Designing a minibinder against dTTP/UTP pyrophosphatase

How can a helical protein cover a surface where hydrophobic side chains lie among acidic groups and exposed backbone? Burying the nonpolar atoms is favorable, but polar groups that lose their water need new partners. This is the problem posed by our site on dTTP/UTP pyrophosphatase from Gammaproteobacteria.

Target sequence: MILASRSSRRRDLLQLITPDFRVIPADVDESLRDDETPDKFVSRLAEAKARGVVSHAYVGEFIIGADTTVSAGGIIFNKPIDQNDFMGMMELLSGNTHQVYSGICLLADGQADVRAVRTDVTFRHLTTEECLHYWQTGEPEDKAGGYGIQGSAARFIESIQGSYTNVVGLPLVELEAMLDDAS

Starting minibinder, 67 residues: VPPDRDRERYIAQIARLIKRRQRRRGEYTDERLRRVIAVLKRKTARQLAEFLKLLEAAEDAEEAEQQ

Folding the sequences together gives this model.
Amino acid sequence: MILASRSSRRRDLLQLITPDFRVIPADVDESLRDDETPDKFVSRLAEAKARGVVSHAYVGEFIIGADTTVSAGGIIFNKPIDQNDFMGMMELLSGNTHQVYSGICLLADGQADVRAVRTDVTFRHLTTEECLHYWQTGEPEDKAGGYGIQGSAARFIESIQGSYTNVVGLPLVELEAMLDDAS
Amino acid sequence: VPPDRDRERYIAQIARLIKRRQRRRGEYTDERLRRVIAVLKRKTARQLAEFLKLLEAAEDAEEAEQQ
């Protein structure tokens, strides 16, 4: 089994359902396409990442691709470019409910199962001071929406409606169902 | 004529609603609003239109609550 992701969070999550996999990251163009909805965006990227490492797979070996994005009212929040971009994103997410979408692709022998999972996350009101402190941790730099739930941003989250593992970046309930269907 | 007029109009409308929220909480600064506008300028007209609908609905609900 191959996990086609650089994310340590996804590696740690996948270990909860299987200890036996290889990590081989894929490099893909992660640019948003015109008129692409968040669910289609993460589904496309999850599949592209899985297909990007097909040459490394043994016959019958599963490849797992995944991608995660943050959306509010149709706006997709990418990784912050810099501190000012991060602060502007936090203004839009502060005190609001946003959506976390993760795409999963399970690829074996040219057959792909692709799913998108949505979870609603509500931030409490965030002050400028606490957002600046969070930026200084370095945690926002490599994350869609500028935050990760497993780190210091846990204290920003008022509620989750959906899957915790989806918010982390690999929805395990759905992934296990996909693996069961493929066996 | 240019498709950017819709984007600029949506950005202006979103910025006005965000500014109103910030003032209501006593938290407005020009710098904070400028950061929001910079994020919005990188978004498509469709994304901005959908987000504006979200903010308008939230604003209408808040006004009804206050009388």
């Amino acid at each position: 089994m191959i996990l086609a992701s650089r994310s340590s969070r996804r590696r740690d999550l996948l270990q909860l359902i299987t200890p036996d996999f290889r990590v081989i990251p894929a490099d893909v163009d992660e640019s948003l396409r015109d008129d692409e909805t968040p669910d289609k965006f993460v589904s496309r990227l999850a599949e592209a990442k899985a297909r990007g490492v097909v040459s490394h797979a043994y016959v019958g070996e599963f490849i797992i691709g995944a991608d995660t994005t943050v959306s509010a009212g149709g706006i997709i929040f990418n990784k912050p470019i810099d501190q000012n971009d991060f602060m502007g994103m936090m203004e839009l997410l502060s005190g609001n409910t946003h959506q976390v979408y993760s795409g999963i692709c399970l690829l074996a022998d040219g057959q792909a199962d692709v799913r998108a999972v949505r979870t609603d996350v509500t931030f409490r009101h965030l002050t400028t001071e606490e957002c600046l402190h969070y930026w200084q941790t370095g945690e926002p730099e490599d994350k869609a929406g500028g935050y990760g739930i497993q780190g210091s941003a846990a204290r920003f989250i008022e509620s989750i409606q959906g899957s915790y593992t989806n918010v982390v970046g690999l929805p395990l309930v759905e992934l296990e169902a996909m693996l069961d269907d493929a066996s | 004529v240019p498709p950017d007029r819709d984007r600029e109009r949506y950005i202006a409308q979103i910025a006005r609603l965000i500014k109103r929220r910030q003032r209501r909480r006593g938290e407005y600064t020009d710098e904070r609003l400028r950061r929001v506008i910079a994020v919005l300028k990188r978004k498509t007209a469709r994304q901005l239109a959908e987000f504006l609908k979200l903010l308008e609905a939230a604003e209408d609900a808040e006004e009804a609550e206050q009388q």

All structures and binding outcomes here are computed predictions, not measurements. Each step mutates the template, meaning the best design so far. Target residues are always labelled as such; all others belong to the binder.

Step 1. R42K changes a helix 2 arginine that rests against target I81 and forms a salt bridge with target D85. The variant's predicted binding is on par with that of the template, which stays unchanged. Lysine keeps the salt bridge but leaves target I81, suggesting that this extra packing adds little.

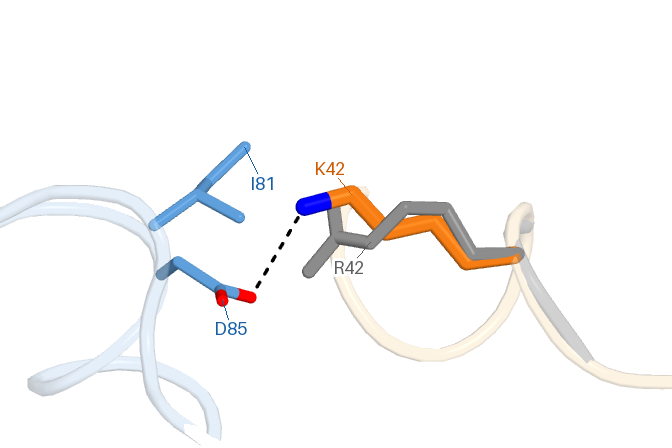
R42K beside target I81 and D85, with the old side chain gray, the new one orange and target residues blue. Only one of the repeated predictions is pictured each time, with dashes for its possible hydrogen bonds; some don't hold up in repeat predictions, and the text doesn't count them.

Step 2. I18V+E50R alters a helix 1 isoleucine touching target L92 and a helix 3 glutamate grazing target G73 and G74. The variant is predicted to lose affinity and is dropped. R50 lies against target G74, while V18 has no lasting contact. Shortening the isoleucine may cost hydrophobic packing, but either mutation could be responsible.

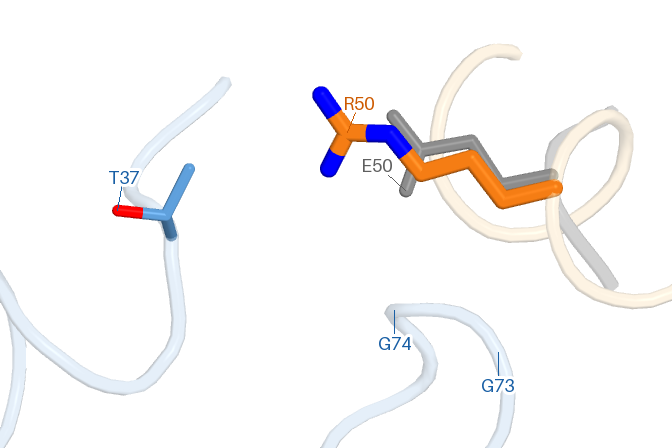
E50R with target T37, G73 and G74.

Step 3. F51L replaces a helix 3 phenylalanine that contacts target A72, G73, I75 and L92, and whose backbone hydrogen-bonds to that of target G73. For F51L, computed binding is far lower, so F51 stays. The variant cannot be placed reliably on the target; we can only infer that leucine fills this patch poorly.

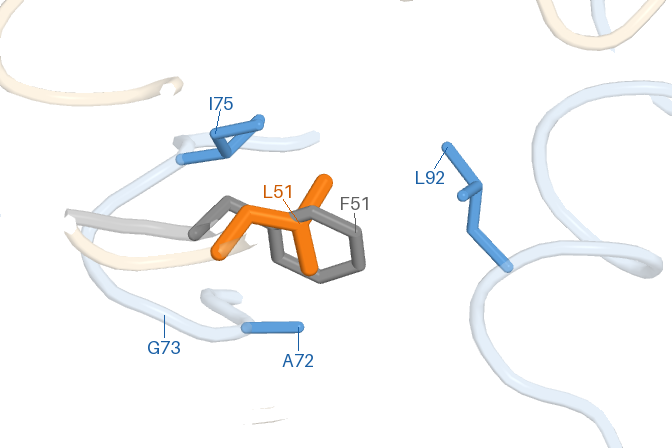
F51L with target A72, G73, I75 and L92.

Step 4. Q22M+R25H changes two helix 1 residues that hydrogen-bond to target E91 and H125, respectively. This binder is expected to bind more avidly than the template, and replaces it. Each new residue packs against the same partner in place of the hydrogen bond. L40 also reaches target L92, while E27 loses its bond to target H125. Packing may be worth more here than hydrogen bonds that compete with water, though neither mutation can be credited alone.

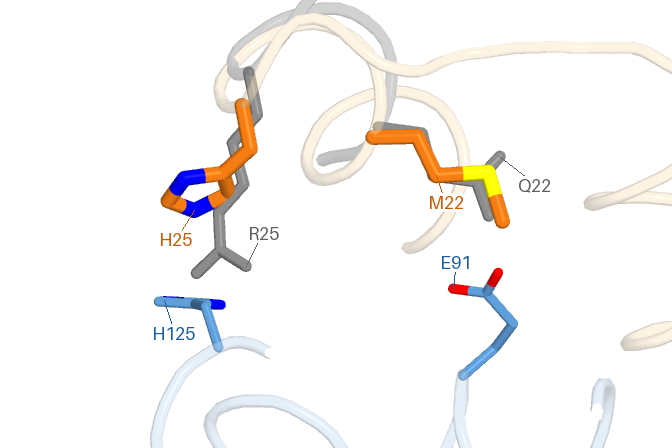
Q22M+R25H with target E91 and H125.

Step 5. F51G removes the ring that now sits against target A72, I75 and L92. Modelled binding is far weaker than that of the template, and the mutation is discarded. Glycine retains only the backbone hydrogen bond to target G73, so the side chain's nonpolar surface appears to be what matters.

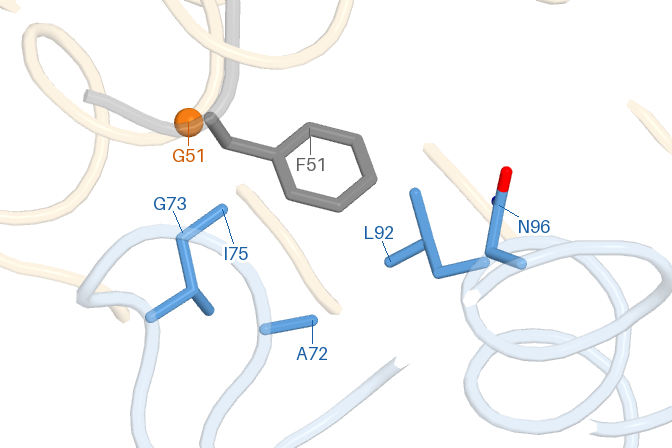
F51G with target A72, G73, I75, L92 and N96.

Step 6. F51L, now on the updated template, again replaces the ring covering target A72, I75 and L92. The variant loses much of its predicted affinity and is set aside. Leucine reaches only target I75, the backbone bond disappears, and L54 leaves target G73. Hydrophobicity alone seems insufficient without the ring's size and shape.

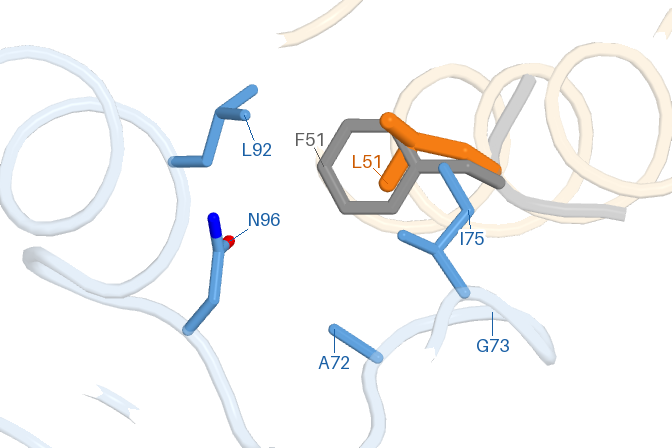
F51L with target A72, G73, I75, L92 and N96.

Step 7. L40F enlarges a helix 2 leucine in contact with target L92. For L40F, predicted binding is far lower, and leucine is retained. No dependable bound structure emerges. The ring may crowd the interface or the binder's own helices, but there are no contacts to confirm this.

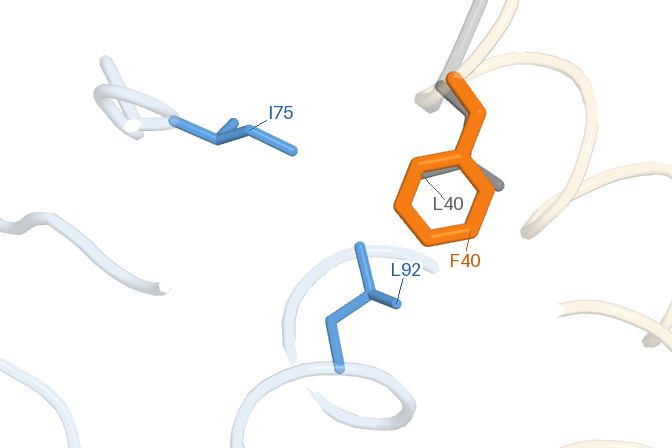
L40F with target I75 and L92.

Step 8. Q47F+L54H alters helix 3, where Q47 touches target G74 and I75, and L54 touches target G73. This binder is expected to bind less avidly than the template, which stands. F47 shifts to target L32 and E36, H54 stays on target G73, F51 gains packing there, and L40 leaves target L92. The new ring may draw the binder out of position, although the histidine's effect cannot be separated.

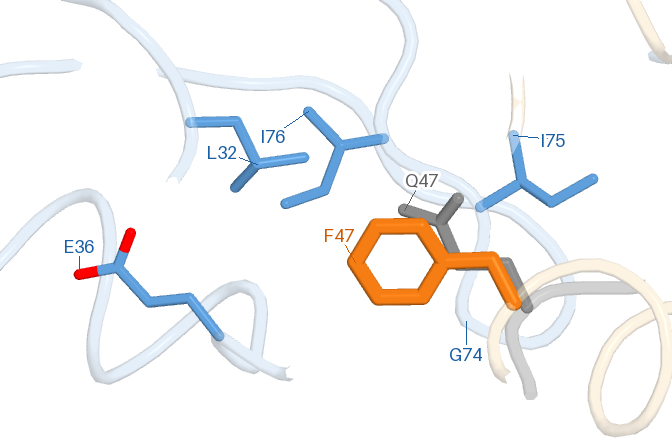
Q47F with target L32, E36, G74, I75 and I76.

Step 9. K43L replaces a loop lysine that lies against target I75 and hydrogen-bonds to the backbone of target I76. Computed binding is far weaker than that of the template, so leucine is not adopted. It keeps the packing without the bond; Q47 leaves target I75, and E27 gains contacts with target H125 and T127. The lost bond need not be the cause: a branched, wholly nonpolar side chain may simply suit this loop poorly.

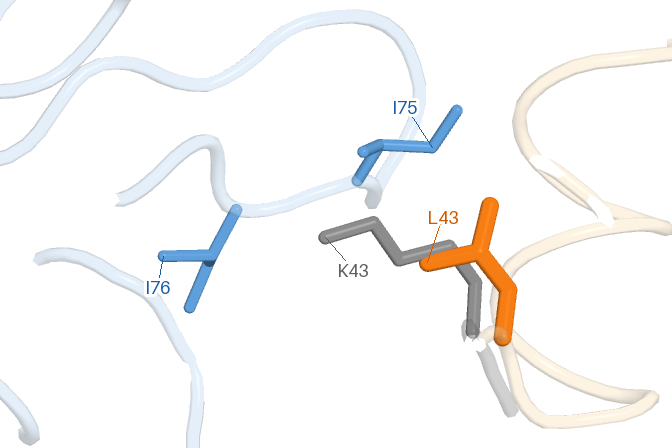
K43L with target I75 and I76.

Step 10. R35Q changes a helix 2 arginine that hydrogen-bonds to target N84 and touches target M87. The variant gains predicted affinity and becomes the template. Glutamine keeps both contacts and adds packing against target N84. Meanwhile E27 settles against target T127 and hydrogen-bonds to the backbone and side chain of target T128. The shorter, neutral side chain may let the binder seat more snugly.

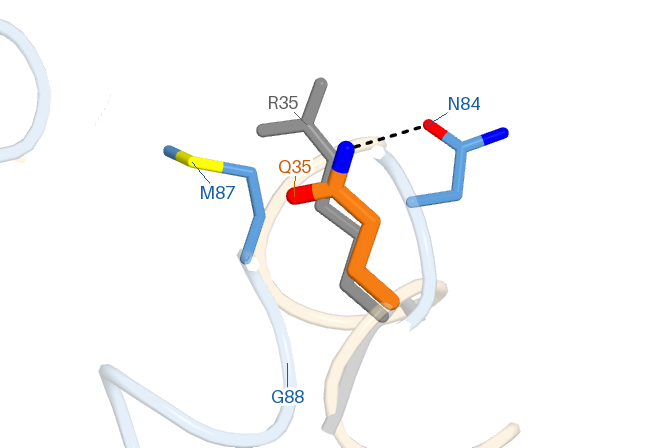
R35Q with target N84, M87 and G88.

Step 11. E27A trims the loop glutamate that now engages target T127 and T128. For E27A, modelled binding is lower, and glutamate stays. Alanine makes no persistent contact, presumably because it has neither the reach nor the polar atoms required.

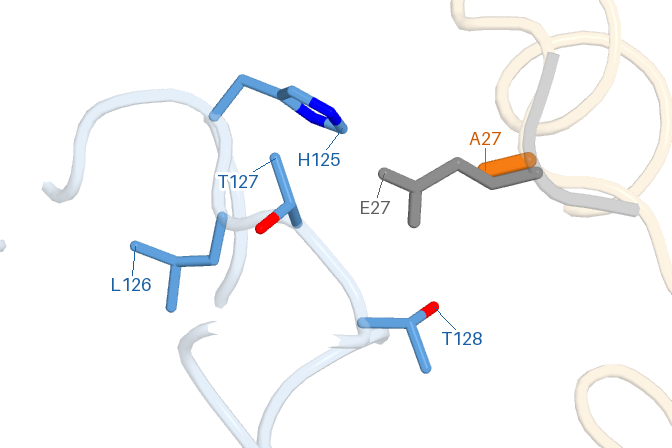
E27A with target H125, L126, T127 and T128.

Step 12. Q47N shortens the helix 3 glutamine resting on target G74 and I75. This binder is expected to bind about as avidly as the template, which keeps Q47. Asparagine preserves both contacts and adds a hydrogen bond to the backbone of target G74, which perhaps only repays the cost of displacing water.

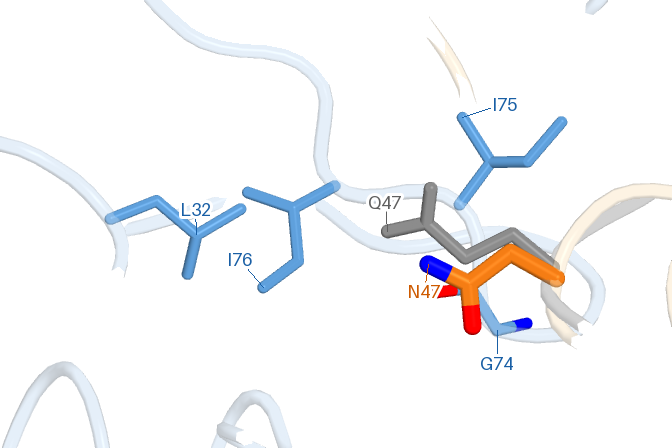
Q47N with target L32, G74, I75 and I76.

Step 13. E27Q neutralizes the loop residue that touches target T127 and hydrogen-bonds to target T128. Predicted binding is on par with that of the template, and E27 remains. Glutamine reproduces these contacts. Taken with E27A, this suggests that reach and hydrogen bonding matter more than charge.

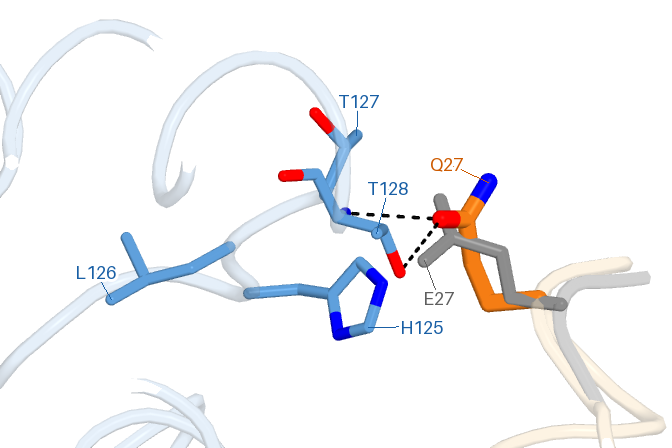
E27Q with target H125, L126, T127 and T128.

Step 14. R21D reverses the charge of a helix 1 residue that hydrogen-bonds to the backbone of target S94. The variant suffers a large loss of computed affinity and is dropped. Aspartate finds no stable partner, E27 loses a bond to target T128, and R32 loses its packing and hydrogen bond with target M87. A short acid cannot replace a long hydrogen-bond donor, and the disturbance seems to spread.

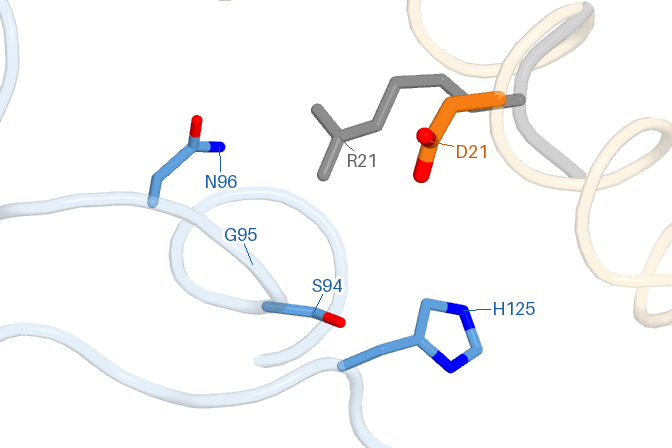
R21D with target S94, G95, N96 and H125.

Step 15. K43N replaces the loop lysine that contacts target I75 and bonds to the backbone of target I76. For K43N, predicted binding is higher, making this the template. Asparagine, like leucine, keeps the packing and loses the bond. Here, however, Q47 gains a hydrogen bond to the backbone of target G74, and E50 meets target G73. A small polar residue may favor a loop shape that positions helix 3 better.

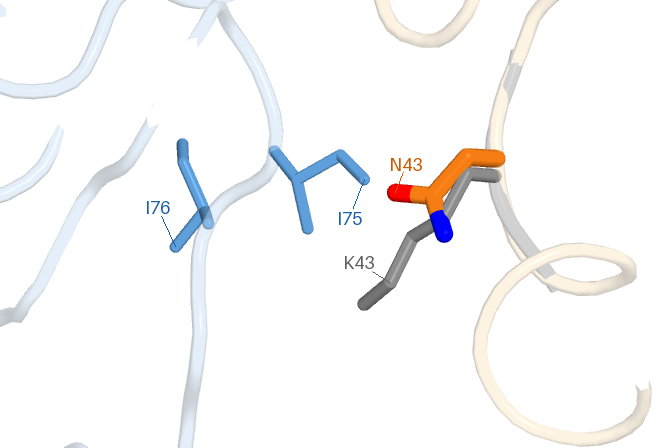
K43N with target I75 and I76.

Step 16. E50Q neutralizes the helix 3 glutamate lying over target G73 and G74. The variant roughly keeps its predicted affinity, and the template is unchanged. Glutamine holds both contacts, though L54 leaves target A72. The negative charge appears dispensable.

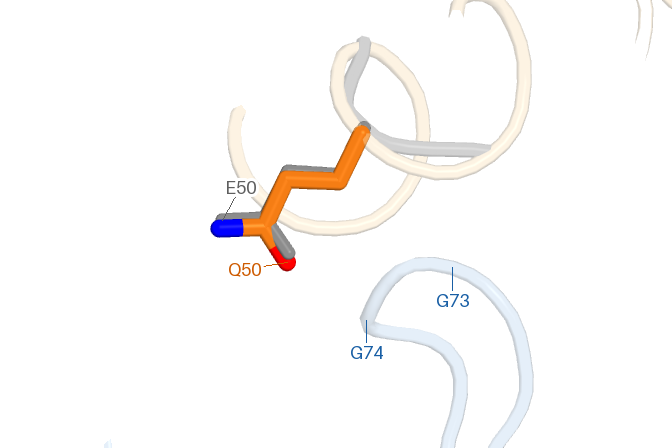
E50Q with target G73 and G74.

The best design carries Q22M+R25H+R35Q+K43N and is predicted to bind far better than the starting design.

Final sequence: VPPDRDRERYIAQIARLIKRRMRRHGEYTDERLRQVIAVLKRNTARQLAEFLKLLEAAEDAEEAEQQ

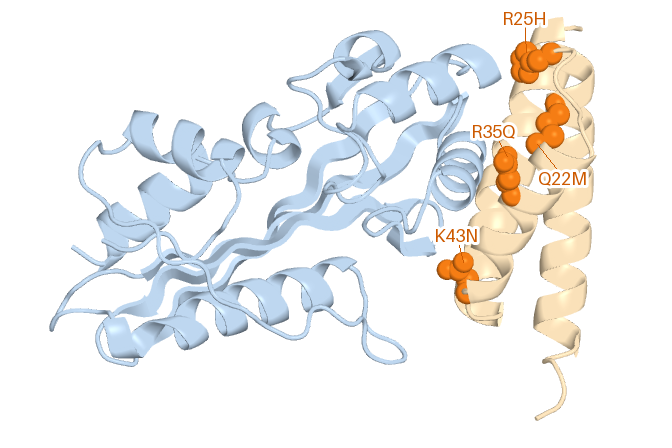
The final complex, with the target pale blue, the binder pale orange and side chains that differ from the start as orange spheres.

What does this target want? The predictions favor a closely fitted hydrophobic center: phenylalanine at binder position 51 over target A72, G73, I75 and L92, with aliphatic I18, V36, V39 and L40 around target L92, although V36 and V39 are never varied. Around that center they favor arginine at 21, glutamate or glutamine at 27, glutamine at 35, asparagine at 43, and M22 and H25 as a pair. Arginine or lysine at 42 can pair with target D85, and positions 47 and 50 tolerate conservative polar changes. The predictions argue against shrinking 51 or 27, and against phenylalanine at 40, leucine at 43 or aspartate at 21. They also disfavor the combinations I18V+E50R and Q47F+L54H.